The target is a bacterial protein containing a GNAT acetyltransferase domain, and the binder is a nanobody.

Target sequence: MDKRYEVRAAVRDEWEDAMALAWRSFKKFVAPDYSDMGVKEFSNFISDNGIYKMFLIGEYKLWVAVLDGEIVGMISIRAKRHISLLFVDDKHQRMGIGRDLINTATDYMKQNGETFATVNASPYGINFYHALGFKDTRSEYVDSGMRVTPMRLDFKK

Starting nanobody: QVQLQESGGGTVQPGGSLKLSCSAAPEDIMSFAVMGWFRQAPGQEREFVAGIRIILGSTYYADSVKGRFTISRDNAMNAVYLQMNSVKAEDTAVYYCAAGLRSRGRRLAERYKYWGQGTQVTVSS

Predicted structure:
Amino acid sequence: MDKRYEVRAAVRDEWEDAMALAWRSFKKFVAPDYSDMGVKEFSNFISDNGIYKMFLIGEYKLWVAVLDGEIVGMISIRAKRHISLLFVDDKHQRMGIGRDLINTATDYMKQNGETFATVNASPYGINFYHALGFKDTRSEYVDSGMRVTPMRLDFKK
Amino acid sequence: QVQLQESGGGTVQPGGSLKLSCSAAPEDIMSFAVMGWFRQAPGQEREFVAGIRIILGSTYYADSVKGRFTISRDNAMNAVYLQMNSVKAEDTAVYYCAAGLRSRGRRLAERYKYWGQGTQVTVSS
Repeated sequence: MDKRYEVRAAVRDEWEDAMALAWRSFKKFVAPDYSDMGVKEFSNFISDNGIYKMFLIGEYKLWVAVLDGEIVGMISIRAKRHISLLFVDDKHQRMGIGRDLINTATDYMKQNGETFATVNASPYGINFYHALGFKDTRSEYVDSGMRVTPMRLDFKK
Repeated sequence: QVQLQESGGGTVQPGGSLKLSCSAAPEDIMSFAVMGWFRQAPGQEREFVAGIRIILGSTYYADSVKGRFTISRDNAMNAVYLQMNSVKAEDTAVYYCAAGLRSRGRRLAERYKYWGQGTQVTVSS
């Protein structure tokens, strides 16, 4: 079967839909491992007008996966090489969407001169990032109620 | 199964005020890209009144209510409100809360997938 979705840069009016997807997926898969403080910190982050303004000026990059006109996945980066958010709709797992989103973001980083990517993985996401070749740079710790494992992927020549 | 429940409807005099509320269950309102209020008077088509993007908080109004009605959300109370001020006889209608997973301009039915059962607002002397 041909690939049924497109990965592309988000347009301005897609921010709300992408963040709503991030929230729904976070609540289902990530929030169970976080404290109430961590859940509140995540909700504050995605609803912060500051990162929306960074998106509008190009300092916070966002890509979406679109299937039949619906956003079914999203990835964002900040600080040129740090993966900020990565979520795929629960009904569209196992279609390669997450890998395509990562590849899109890391290709962008390579084109802009970066030699590695970083991420702070949730417990839910650790195995996914390991399968893509990310390696832990430090053991899991708690940041504002969020359990995170910092990881890094070195780009190959 | 998303359930939207309106409250606060009733009778109000012309020039008066009324506040409608909409709660969602089991989802919290941040799970929606957009929520809004629509109304339908007898013999009329359902019309858009006001909408809000839940995460960003930006609001939109039909021309007929702009300056008189205010839509807001309270994420902690898990609710969306419609403050109706300076009401007119033409505001008499059943008011419906609606929500959707997409905020972008497409057909109205594609944006607003979930609907409440409605609450009556009657403006009368």

The site is mostly helical, spanning target W15 to K27 and S43 to Y52, with D13, G69 and E70 nearby. Numbering runs sequentially along each chain, without an antibody scheme. All structures and outcomes here are computational estimates, and none has been measured.

## Round 1: A109P

What does A109P, in the binder's CDR3, do? Predicted affinity rises. Neither residue holds a steady target contact, so any effect is probably indirect, perhaps through proline stiffening the loop. Binder A33 and L56 now rest against target E16, while L101, S103 and R104 lose some packing. This design becomes the current lead.

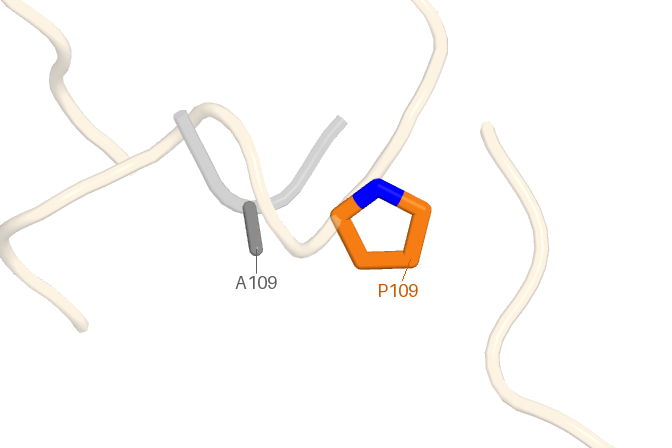
A109P, with no target residue near enough to draw; close-ups show old side chains in gray, new ones in orange and target residues in blue. In every panel, a dashed line is a polar contact in that particular model; some don't hold up in repeat predictions, and the text doesn't count them.

## Round 2: I55P

How does I55P fare in CDR2? The prediction is about level. Isoleucine lies against target E16, M19, I46 and S47. Proline keeps the packing on E16 and M19 and trades a backbone hydrogen bond to E16 for one to S47. A new salt bridge from binder R53 to target E16 may offset the losses. I55 stays.

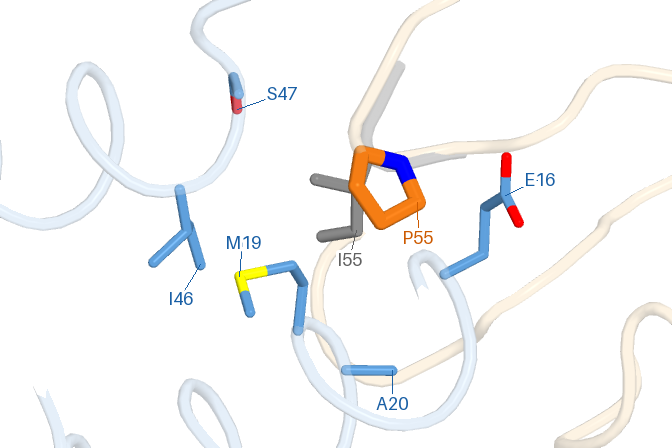
I55P beside target E16, M19, A20, I46 and S47.

## Round 3: D28P

What follows from D28P in CDR1? Predicted affinity falls sharply. The aspartate packs against and hydrogen-bonds to target W23 and forms a salt bridge with target K27. Proline's side chain can make neither polar bond and restricts the backbone. The model cannot place this binder reliably, so the cause is uncertain. D28 is kept.

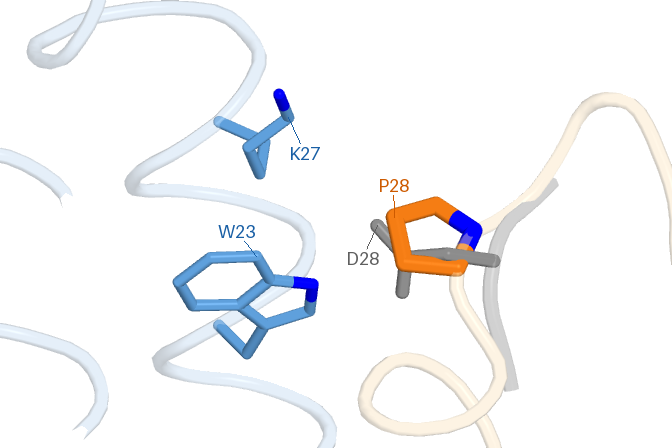
D28P with target W23 and K27.

## Round 4: F32H and R102S

What if F32H in CDR1 accompanies R102S in CDR3? The calculation strongly disfavors the pair. F32 only grazes target A20, and histidine has no steady contact. R102 brushes target D17, G69 and E70, while serine hydrogen-bonds to D17. These small differences do not explain the drop, and neither change is kept.

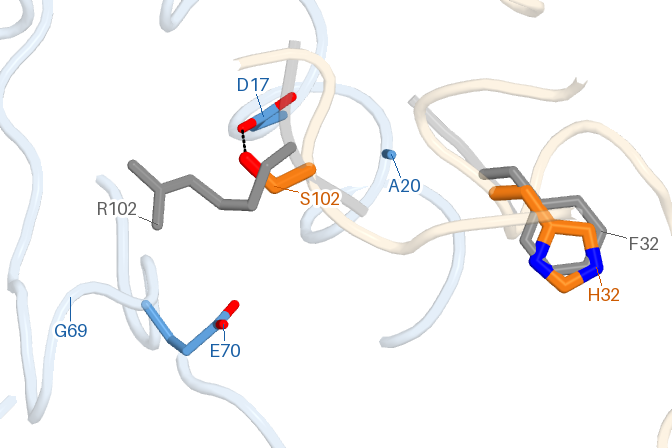
F32H and R102S near target D17, A20, G69 and E70.

## Round 5: R53K and I55F

How do R53K and I55F work together in CDR2? They come out ahead in the prediction. Lysine packs on target E16 as arginine did. Phenylalanine retains isoleucine's contacts and adds target A20, so its ring may fill the largely nonpolar patch around M19, A20 and I46 more fully. The credit cannot be divided, and both join the current lead.

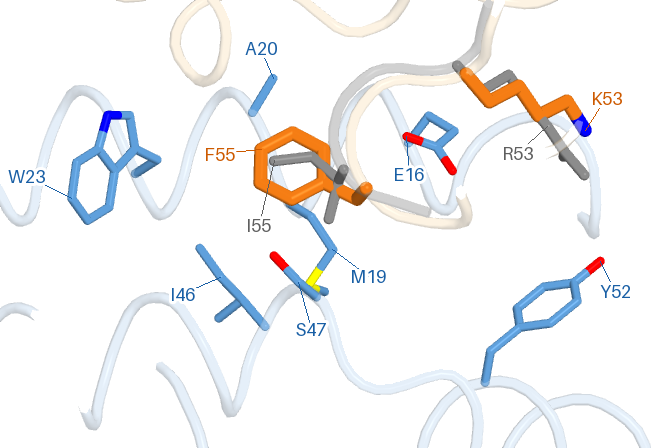
R53K and I55F with target E16, M19, A20, I46 and S47.

## Round 6: F55S and S103P

What happens with F55S and, in CDR3, S103P? The predicted loss is large, and no trustworthy binding geometry emerges. Serine is too small to cover the patch beneath F55. Proline lacks the hydroxyl and backbone NH available to S103, which hydrogen-bonds to target D17 and the backbone of D13. Either loss could matter, and both changes are dropped.

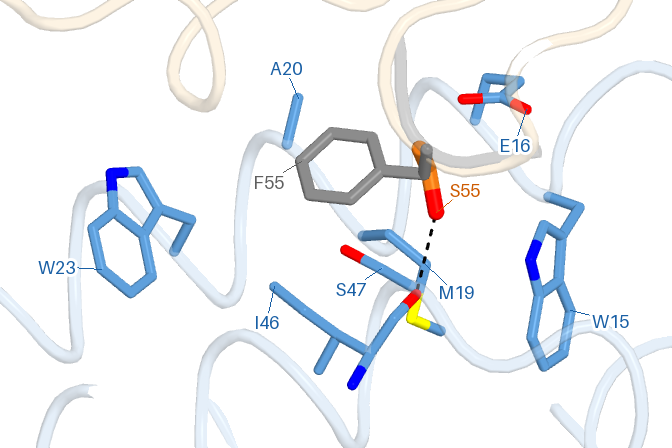
F55S with target E16, M19, A20, I46 and S47.

## Round 7: K53L and F55I

Where do K53L and F55I leave the design? Far behind in the prediction. Both new residues touch the same target residues as before. Since earlier leads tolerated I55, suspicion falls on removing a positive charge beside acidic target E16, though the contacts do not establish this. The current lead stands.

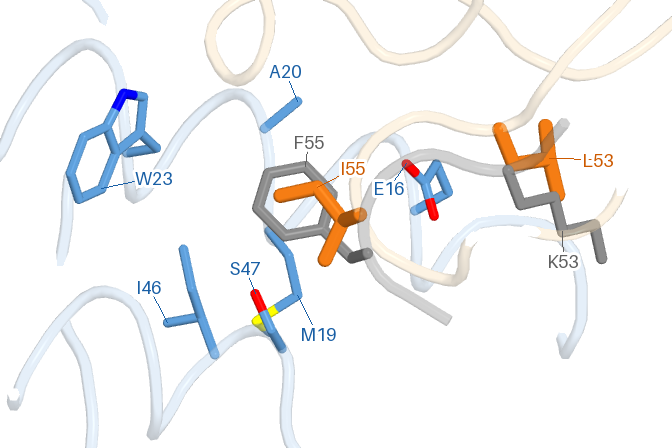
K53L and F55I with target E16, M19, A20 and I46.

## Round 8: F55W and L56V

What about F55W with its neighbor L56V? Predicted affinity hardly moves. The larger tryptophan also reaches target W23, while the shorter valine loses target W15. Binder M30 comes away from target S43 and I46. Gains and losses may cancel, and neither change is adopted.

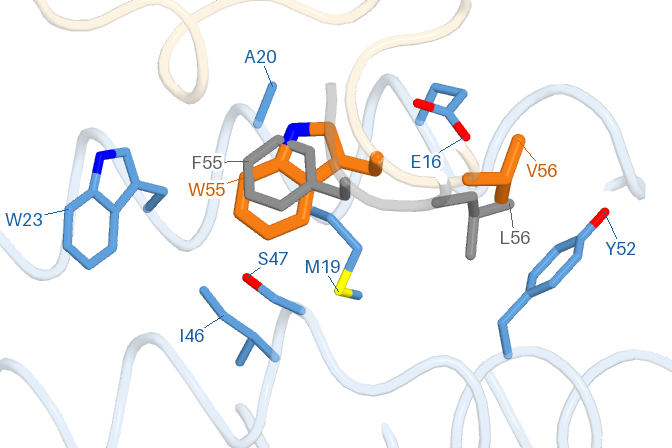
F55W and L56V with target M19, W23, I46 and Y52.

## Round 9: R102H

What does R102H do alone? The calculation rates it about even. Arginine only skims target D17 and G69, whereas histidine packs against and hydrogen-bonds to target E70. An added bond at this edge of the site evidently need not improve the prediction. R102 remains.

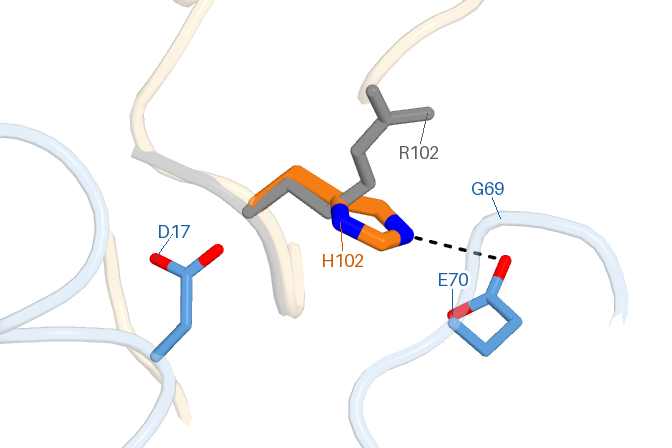
R102H near target D17, G69 and E70.

## Round 10: F55Y and S103T

How does the calculation treat F55Y with S103T? It favors them. Tyrosine covers the same target residues as phenylalanine, although binder positions 54 and 55 lose backbone hydrogen bonds to target E16. Threonine keeps serine's bonds to target D17, packs on D13 instead of bonding to its backbone, and leaves E16. Its extra methyl might steady the loop, but the contacts give no clear explanation. Both changes enter the current lead.

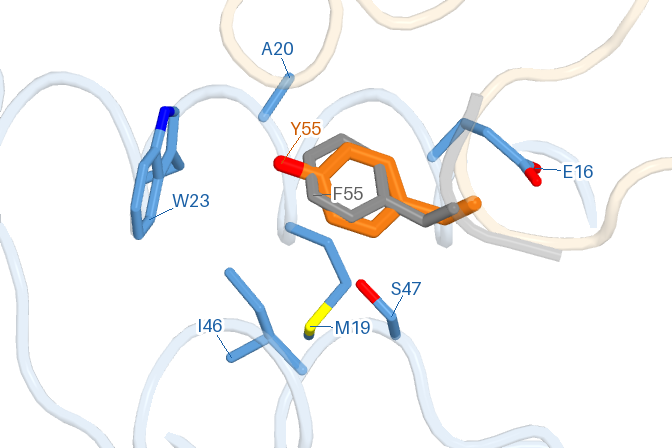
F55Y with target E16, M19, A20, I46 and S47.

## Round 11: L56P and R102N

What comes of L56P with R102N? A steep predicted loss. Leucine packs on target W15, E16 and Y52, and its backbone hydrogen-bonds to E16. Proline, with no backbone NH, loses that bond and touches only target N49 and Y52. Asparagine gives up arginine's bond to the backbone of target G69. Either could be responsible, and neither is kept.

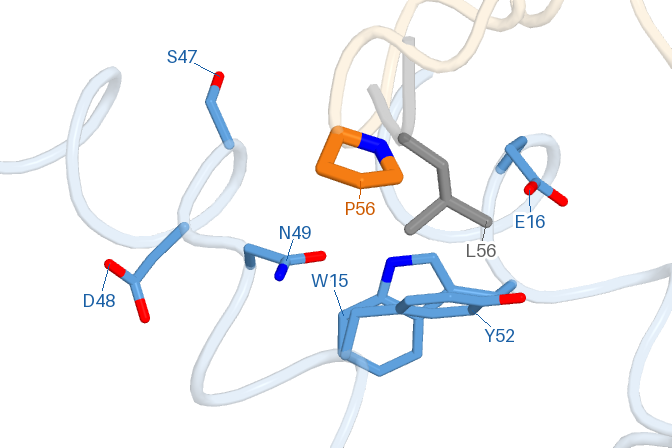
L56P with target W15, E16, N49 and Y52.

## Round 12: L56E

How does L56E compare? It scores below the current lead in the prediction. Glutamate preserves the backbone bond but loses target W15 and brings a negative charge close to target E16. Repulsion and poorer nonpolar packing are both plausible causes. L56 stays.

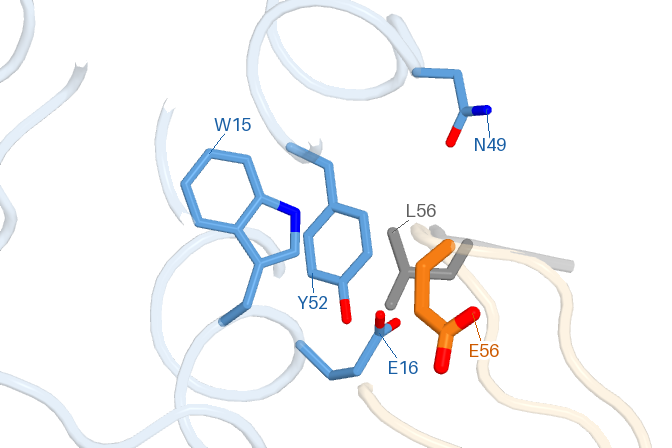
L56E with target W15, E16 and Y52.

## Round 13: L56A

And L56A? Predicted affinity falls. Alanine keeps the backbone bond to target E16 but packs only on target Y52. With no charge introduced, this suggests that leucine's nonpolar bulk matters in itself. Leucine is retained.

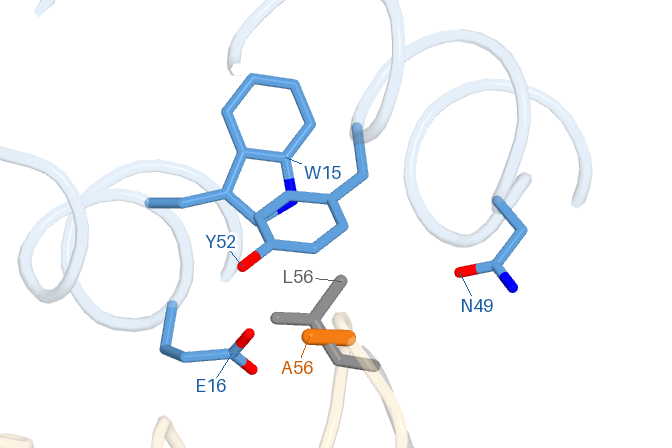
L56A with target W15, E16 and Y52.

## Round 14: L101K

What is the effect of L101K in CDR3? The prediction is essentially unchanged. Leucine has only glancing contact with target D17 and R24. Lysine packs on R24 but puts two positive charges together, which may cancel any benefit. L101 stays.

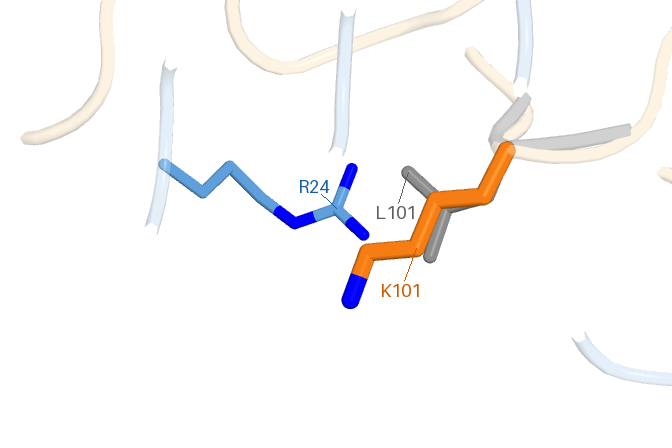
L101K beside target R24.

## Round 15: D28W and A33H

How do D28W and A33H fare in CDR1? They score far below the current lead in the calculation. Tryptophan packs on target W23, K27 and V39 but forfeits aspartate's hydrogen bond and salt bridge. Histidine hydrogen-bonds to target D17, where alanine simply packed. The binder shifts, parting its S31 from target R24 and its K53 from target E16. Either larger side chain might force that movement, and both are discarded.

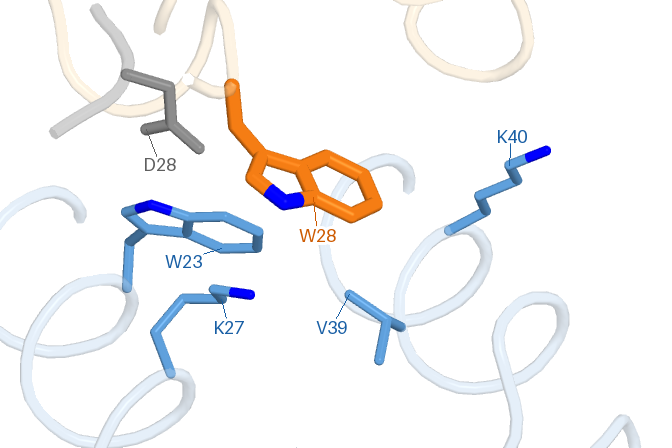
D28W with target W23, K27, V39 and K40.

## Round 16: Y55N and R102Y

What do Y55N and R102Y bring? Predicted affinity drops a long way. Asparagine hydrogen-bonds to target W15, E16 and I46, but of tyrosine's broad packing it keeps only M19. The new Y102 lies against target D17 and E70 and bonds to E70. Polar bonds may be a poor substitute for covering the nonpolar patch, though the two changes cannot be separated. Neither is carried forward.

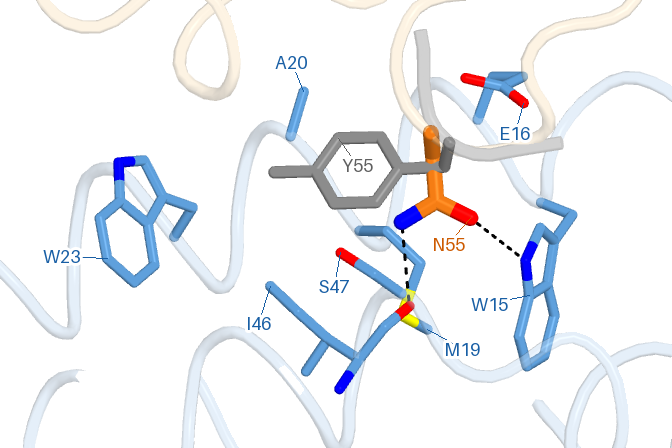
Y55N with target W15, E16, M19, A20 and I46.

## What the predictions favor

The best design is the lead from round 10, carrying R53K, I55Y, S103T and A109P. Its predicted affinity is far above the starting nanobody's, and its interface is modelled with confidence.

Final nanobody: QVQLQESGGGTVQPGGSLKLSCSAAPEDIMSFAVMGWFRQAPGQEREFVAGIKIYLGSTYYADSVKGRFTISRDNAMNAVYLQMNSVKAEDTAVYYCAAGLRTRGRRLPERYKYWGQGTQVTVSS

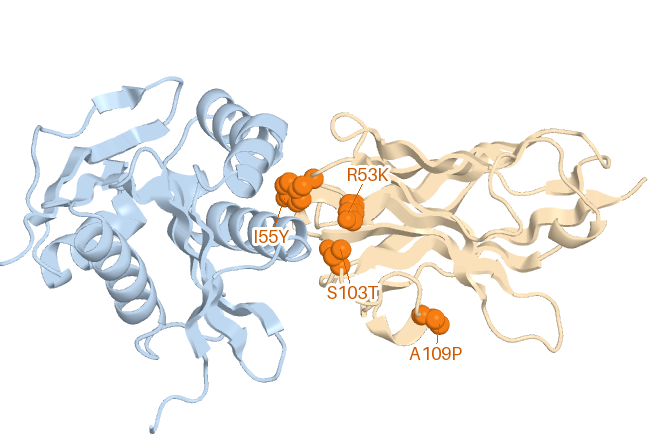
The final complex, with the target pale blue, the binder pale orange and the changed side chains as orange spheres.

In CDR2, the predictions favor an aromatic ring at binder position 55 over target M19, A20 and I46, although the aromatic gains come only in paired changes. They favor leucine at 56 against target W15 and Y52, and apparently a positive residue at 53 near target E16.

In CDR1, the favored design keeps acidic E27 and D28 facing target K27, M30 against target W23 and I46, S31 against target R24, and a small A33. In CDR3, it has a small hydroxyl side chain at 103 bonding to target D17, and proline at 109, off the interface. Binder positions 101 and 102 each tolerate a substitution without predicted gain.

The calculations argue against proline at binder position 28 and alanine or glutamate at 56. Less certainly, since they come in pairs, they also disfavor small polar residues at 55, leucine at 53, proline at 56 or 103, and bulky replacements at 28 and 33.